# Mutating a minibinder against a bacterial four helix bundle protein

The target was a bacterial four helix bundle protein.

Target sequence: MGTIKRFEEIEGWQTARELTRLVYALSKEGEFSRDFGLCNQMRRAAVSIMSNIAEGFESRTQRLFIEFLGRARGSAGELSSQAYVALDAGYIHQSQFTQLFDLCQKCSRQITGFMAYLKTYPDQNRLREDEGDYRID

Starting binder sequence: MTEDEALFKMANLAGYAMGEGTVTKETTYEELKAYWKKAHEEGFTNVNPDDYSDEELELMLKALQKILFQ

Folding the sequences together gives this model.
């Protein structure tokens, strides 16, 4: 766990960033851009993946970090479902849908692997600097 | 390469392997390496097994096993 110094190093976060860029690029065009409700929902879901990974990284405990990663994975699932709505509404082509959906699935699997990676460590190490006031035993 | 570095590098591959559903404690290092090559070829991970020495590969595959089967 001491290997990671910034949340940007987490591949799931990097994929979420790519996913967010794609959502914004697609939703800025044509009829899609005029469906403010769907645009807002999809953009919020994409940004939430990034936000939850980052917030989890800054959390006090590994248990909280894993909890935020679970929320991030949930947002990836939400976005993948919303991609069907965009497809069925005719806002995106099948190839764009596949690109978006596959990135959501990749992101979800990367987050799952990262959660499993975290579980190889004892549940506490994020608090060591915070425990400076608790003093060395 | 430290154990921490190996564990971190293998996190994505662990996620890939979990999605396949066929990886078990009985899966050999050769089979895990095959999953690794497949994941890299599909673009799921940037970590390429061909970039590592035999010693590094052994450490990394052990780390992958630890993540999967703690």
């Amino acid at each position: 766990m001491g290997t990671i110094k910034r949340f940007e190093e987490i591949e799931g976060w990097q994929t979420a960033r790519e996913l967010t860029r794609l959502v914004y690029a697609l939703s800025k065009e044509g009829e899609f851009s005029r469906d403010f409700g769907l645009c807002n929902q999809m953009r919020r879901a994409a940004v939430s993946i990034m936000s939850n990974i980052a917030e989890g990284f800054e959390s006090r405990t590994q248990r909280l970090f894993i909890e935020f990663l679970g929320r991030a994975r949930g947002s990836a699932g939400e976005l993948s479902s919303q991609a069907y709505v965009a497809l069925d509404a005719g806002y995106i082509h099948q190839s764009q849908f596949t690109q978006l959906f596959d990135l959501c699935q990749k992101c979800s699997r990367q987050i799952t692997g990262f959660m499993a990676y975290l579980k190889t460590y004892p549940d506490q190490n994020r608090l060591r600097e915070d425990e400076g006031d608790y003093r060395i035993d | 390469m430290t154990e921490d570095e190996a564990l971190f590098k293998m996190a994505n591959l662990a996620g890939y392997a979990m999605g396949e559903g066929t990886v078990t404690k009985e899966t050999t290092y050769e089979e895990l390496k095959a999953y690794w090559k497949k994941a890299h070829e599909e673009g799921f991970t940037n970590v390429n097994p061909d970039d590592y020495s035999d010693e590094e590969l052994e450490l990394m595959l052990k780390a992958l096993q630890k993540i999967l089967f703690q």

All structures and outcomes described here were computed, so every change in binding was predicted and none was measured.

## Trial 1: F44Y

The mutation F44Y, in a binder loop, ranked about level with the starting design, which remained the reference. F44 had rested against target K106, R109 and Q110, with a backbone hydrogen bond to Q110, whereas tyrosine only grazed R109. The binder also lost the salt bridge from E20 to target R109 and the packing of I67 against target T120, while its D4 gained a hydrogen bond to target Y117. The contacts did not explain why these losses cost so little.

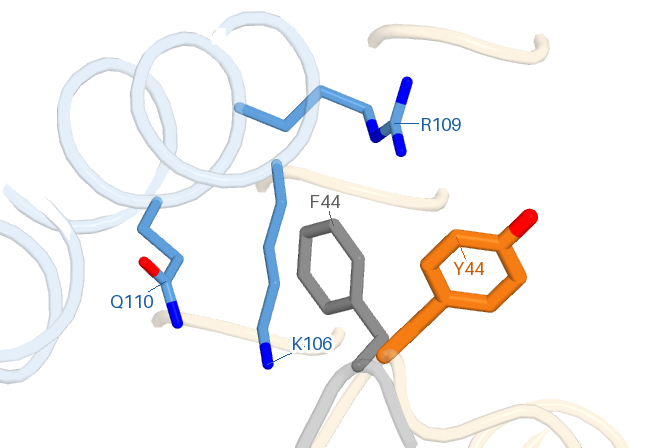
F44Y beside target K106, R109 and Q110, with the old side chain in gray, the new one in orange and target residues in blue. These views use one predicted model apiece and draw its polar contacts as dashes; the discussion ignores those that don't recur across predictions.

## Trial 2: D4F, F8R and A14L

Together, D4F, F8R and A14L in binder helix 1 were strongly disfavored by the calculation. In the reference, D4 hydrogen-bonded to target Y121, F8 lay against target I4, F114 and Y117, and A14 brushed target G113. The variant could not be placed reliably on the target. Putting a charge into a hydrophobic patch was one plausible cause, but the three mutations could not be separated.

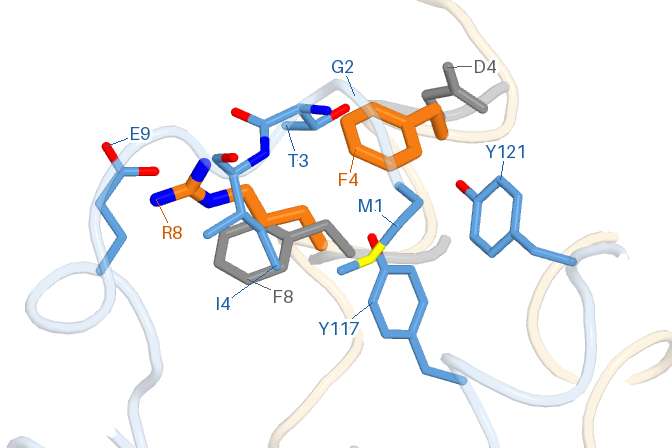
D4F and F8R laid onto the earlier pose, with target M1, G2, T3, I4, E9, Y117 and Y121.

## Trial 3: T27S

With T27S the design ranked higher and became the new reference. Neither threonine nor serine made a lasting contact with the target from this loop position. Removing the methyl group may have suited the loop's conformation, but the residue's contacts offered no explanation.

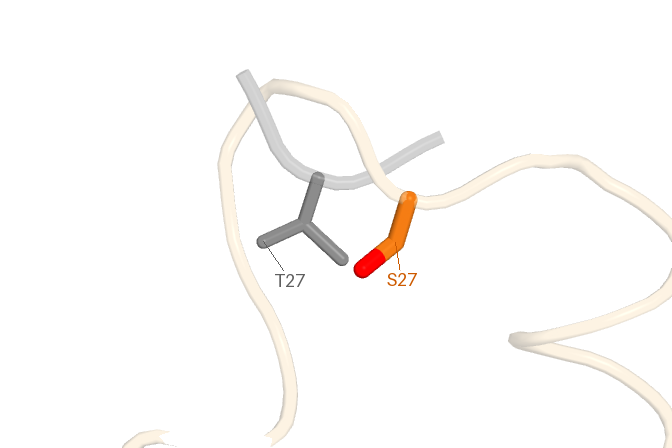
T27S, with no target residue near enough to be drawn.

## Trial 4: T45N

The loop mutation T45N was disfavored by the calculation. Threonine had hydrogen-bonded to target E11, while asparagine found no steady partner, and neighboring binder N46 lost its backbone hydrogen bond to the same glutamate. Binder A11 and M18 also came away from target F114 and T112, respectively, although binder Y16 gained packing against target R109. The short hydroxyl side chain probably held the loop against E11 in a way the amide could not.

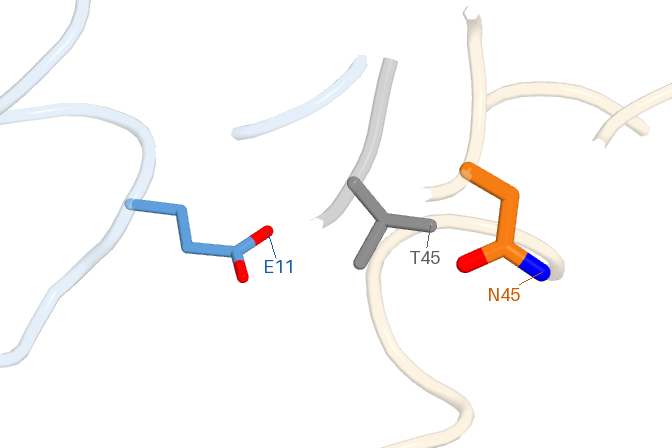
T45N next to target E11.

## Trial 5: F44L

F44L ranked lower than the reference. Leucine kept none of the phenylalanine's contacts with target K106, R109 and Q110. Binder Y16 settled against R109, but binder E20 lost its salt bridge there, and helix 1 lost packing against target T3 and F114. Since tyrosine had also given up most of the local contacts without penalty, their loss alone was not a sufficient explanation. An aromatic ring may have helped to shape the loop.

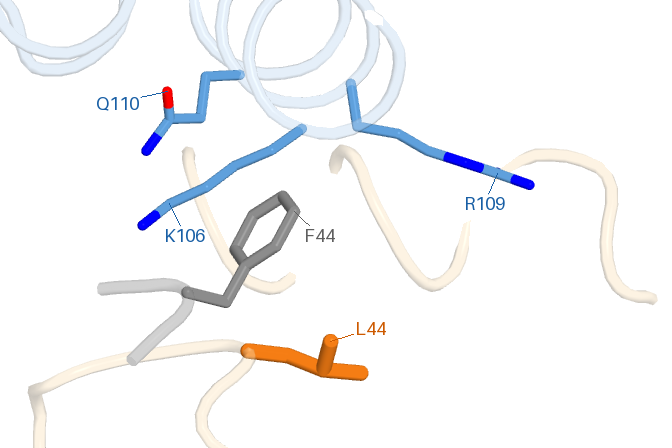
F44L with target K106, R109 and Q110.

## Trial 6: K66Y

K66Y, in binder helix 3, left the ranking essentially unchanged and was not carried forward. Tyrosine leaned on target T120 as lysine had, while binder M18 lost its contact with target T112. Either the lysine's methylene groups or an aromatic ring apparently offered enough surface for T120.

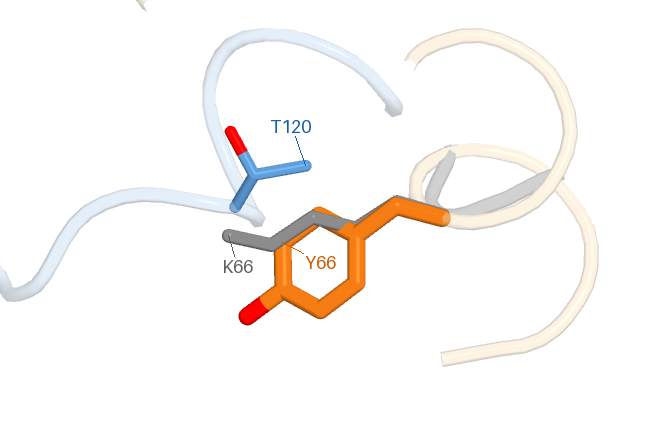
K66Y beside target T120.

## Trial 7: G15T

Introducing G15T into helix 1 sent the design far down the ranking. Glycine had made only glancing contact with target R109 and G113, and the threonine variant had no dependable pose. The binder helix probably passed too close to the target here to leave room for a branched side chain.

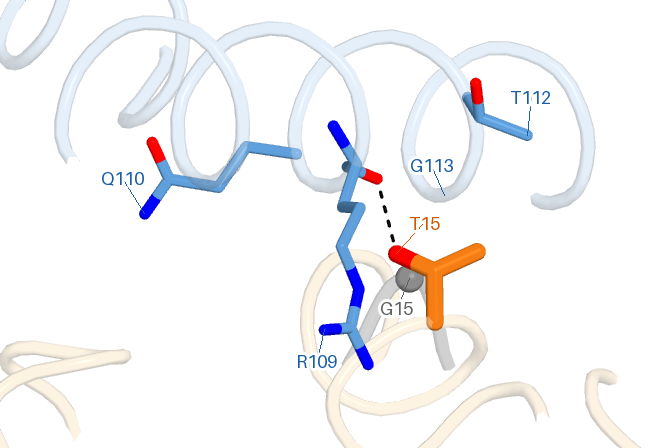
G15T with target R109, Q110, T112 and G113.

## Trial 8: F8K

The helix 1 mutation F8K was heavily disfavored. In the reference, the ring sat among target T3, I4, E9, F114 and Y117, and lysine retained only Y117. Also lost were the hydrogen bond from binder D4 to target T3, the packing of binder A11 against target F114, and the backbone hydrogen bond between binder F44 and target Q110. A flexible, charged side chain seemed a poor match for this largely nonpolar patch.

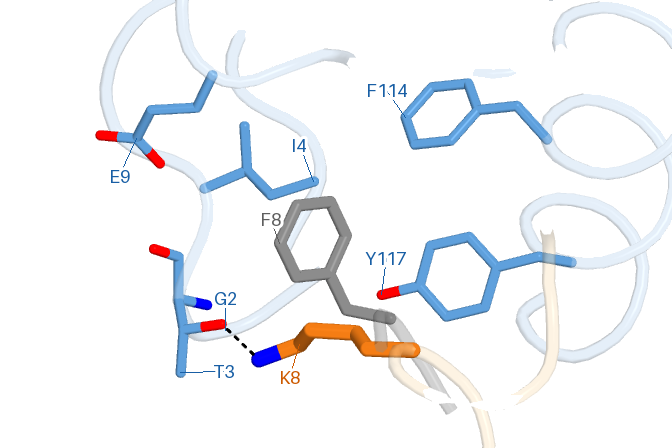
F8K among target G2, T3, I4, E9, F114 and Y117.

## Trial 9: F44D

F44D ranked far below the reference. Aspartate made no persistent contact where phenylalanine had covered target K106, R109 and Q110. Among other shifts, binder Y16 exchanged its backbone hydrogen bond to target R109 for packing. Although the nearby lysine and arginine might have attracted a carboxylate, no salt bridge to it appeared. Together with the tyrosine and leucine results, this suggested that a large aromatic residue suited the loop better than a complementary charge.

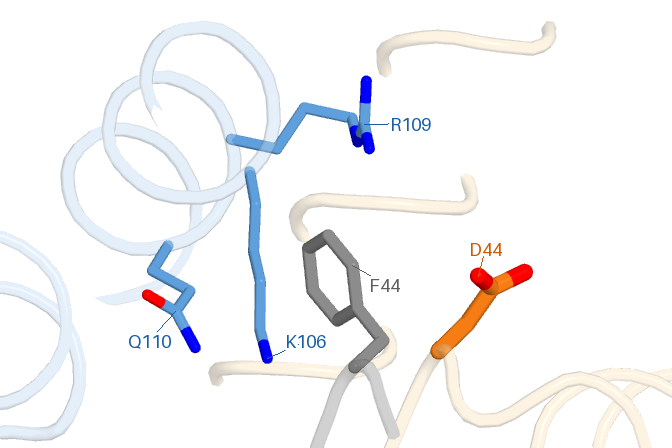
F44D with target K106, R109 and Q110.

## Trial 10: F8R, G15Y and Q70A

The combination of F8R, G15Y and Q70A was strongly disfavored, and the binder adopted a different pose. Its R8 formed a salt bridge with target E9 but came close to the like charge of target R6. Binder Y15 took over target I4, F114 and Y117, formerly covered by F8. At the binder's C terminus, alanine lost the glutamine's hydrogen bonds to the backbone of target A116 and T120. No single mutation could be blamed, but refilling the hydrophobic patch from another position did not rescue the design.

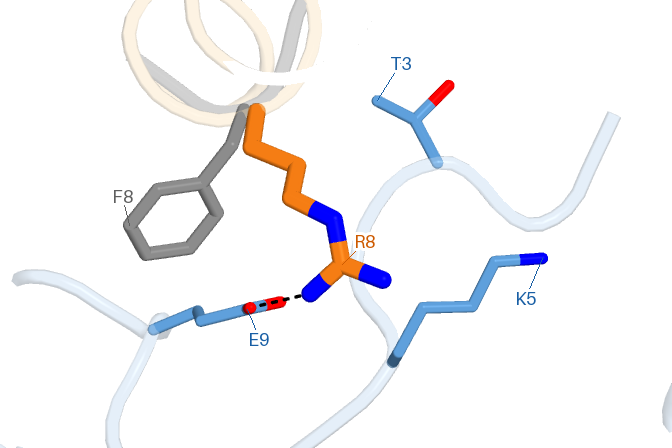
F8R with target T3, K5 and E9, the old binder laid onto the new pose.

## Trial 11: F8I

F8I was neither favored nor disfavored by the calculation, so the reference kept phenylalanine. Isoleucine still touched target T3, I4 and Y117, though it no longer reached E9 or F114. Binder A11 lost its packing against target F114 and Y117, and binder M18 left target T112, while binder D4 gained contact with Y117. Set against lysine, this suggested that hydrophobic bulk mattered more than aromaticity at position 8.

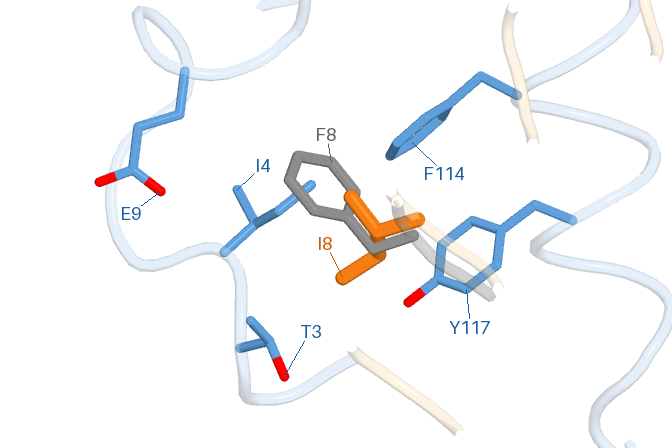
F8I among target T3, I4, E9, F114 and Y117.

## Trial 12: F8G

With F8G, the design ranked much lower. Glycine only skimmed target I4 and Y117, leaving the rest of the ring's site uncovered, and binder D4 lost its hydrogen bond to target T3. This fitted a need for nonpolar bulk, and glycine's flexibility may also have loosened helix 1.

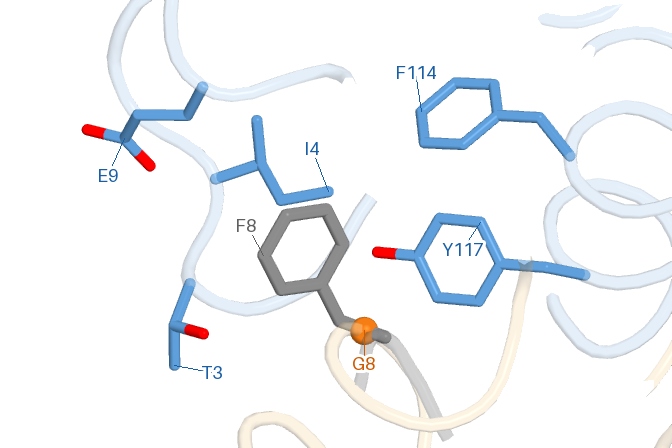
F8G with target T3, I4, E9, F114 and Y117.

## Trial 13: Y35L, L57K and Q65M

Y35L in helix 2, combined with L57K and Q65M in helix 3, was favored, and all three entered the reference. None of these positions contacted the target steadily before or after. Elsewhere, binder N46 gained a hydrogen bond to target E11, and binder M18 lost contact with target A116. The benefit was presumably indirect, perhaps through the packing of the binder's own helices, and could not be assigned to any one mutation.

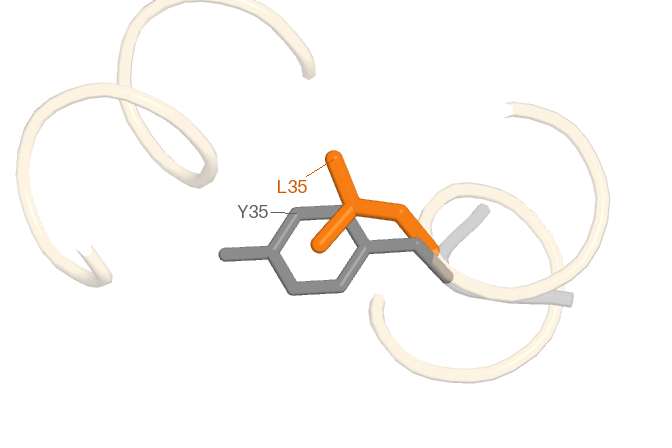
Y35L, with no target residue close enough to be shown.

## Trial 14: T45K

The loop mutation T45K ranked far lower than the new reference. Threonine's hydrogen bond to target E11 gave way to marginal contacts with target E11 and K106. As with T45N, binder N46 lost its backbone hydrogen bond to E11, and this time binder F8 also slipped off target T3. Lysine formed no salt bridge with the glutamate, which again suggested that the length and geometry of threonine were what counted.

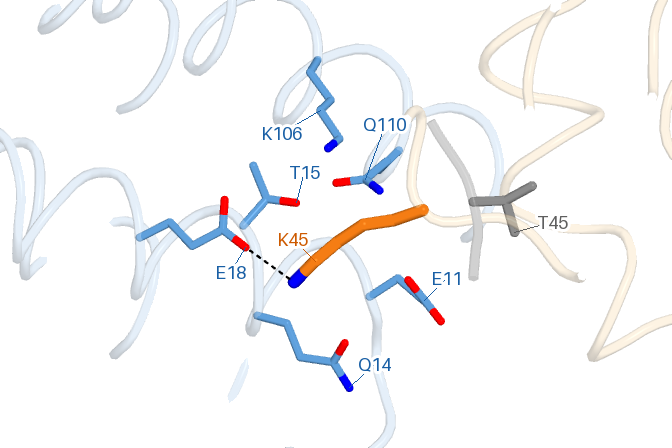
T45K with target E11, Q14, T15, E18, K106 and Q110.

## Trial 15: N12E, N46T and L61Y

As a set, N12E, N46T and L61Y were disfavored by the calculation. In helix 1, N12 had hydrogen-bonded to target E11, and glutamate instead put a negative charge beside it. In the loop, T46 kept a hydrogen bond to E11 but lost the asparagine's backbone bond and packing. Position 61, in helix 3, had no regular target contact in either form. Charge repulsion was a likely contributor, although it was not tested alone.

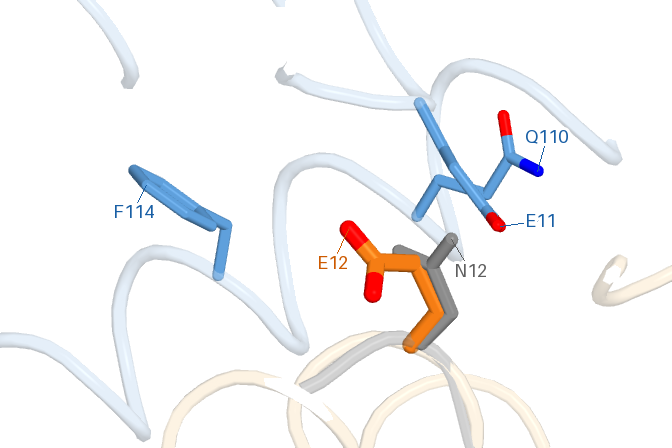
N12E beside target E11, Q110 and F114.

## Trial 16: N12S

N12S ranked higher and was carried forward. Serine preserved the hydrogen bond to target E11 without pressing against it as asparagine had. Binder N46 lost its side-chain hydrogen bond and packing with E11 but kept the backbone bond. Since the design improved while shedding contacts, a smaller donor may simply have fitted more comfortably beside the glutamate.

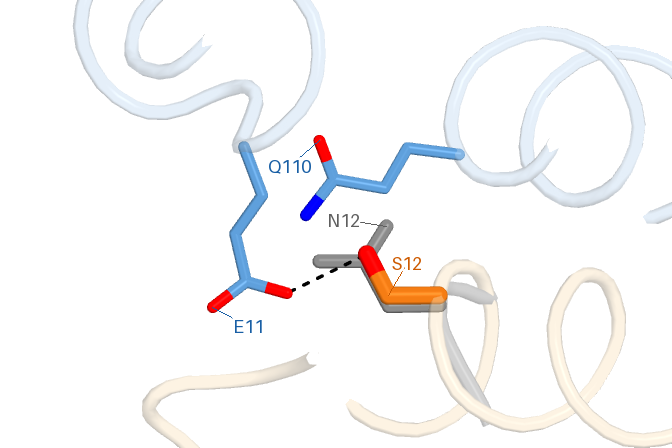
N12S next to target E11 and Q110.

## The design with N12S, T27S, Y35L, L57K and Q65M

The best design carried these five mutations. It ranked far above the start, and its interface was predicted with confidence.

Final binder sequence: MTEDEALFKMASLAGYAMGEGTVTKESTYEELKALWKKAHEEGFTNVNPDDYSDEEKELMLKALMKILFQ

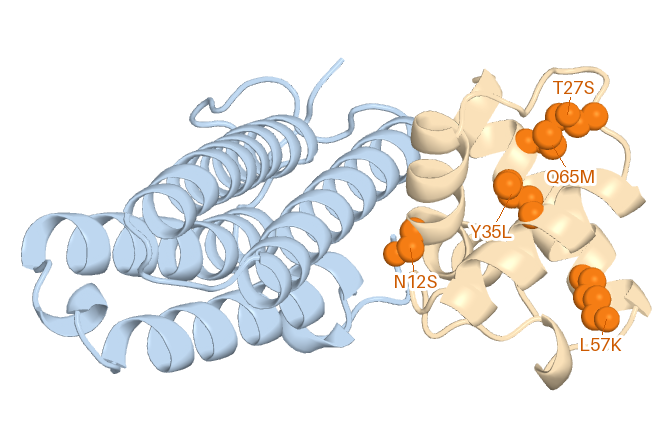
The final complex, with the target in pale blue, the binder in pale orange and the side chains that differ from the start as orange spheres.

## What this target wants from a binder

The predictions favored a bulky hydrophobic residue at binder position 8, against the patch formed by target I4, F114 and Y117, with binder L7 and A11 alongside. Phenylalanine or isoleucine served, whereas lysine and glycine were strongly disfavored. Position 15, close to target R109 and G113, was best left as glycine.

Around target E11, the calculation preferred small hydroxyl donors, binder S12 and T45, supported by the backbone of binder N46. It disfavored asparagine and lysine at position 45, as well as a combination that put glutamate at position 12. At position 44, beside target K106, R109 and Q110, it favored an aromatic ring over leucine and especially over aspartate. Opposite charge was no substitute for fit at either loop position.

The rest of the modelled interface joined binder Y16 and E20 to target R109, binder M18 to target T112, binder D4 to target Y121, and binder K66 and I67 to the surface around target T120, where position 66 also accepted tyrosine. Overall, the predictions favored preserving the hydrophobic anchor and the bonds to E11, using a smaller donor at position 12, and seeking further gains away from the interface.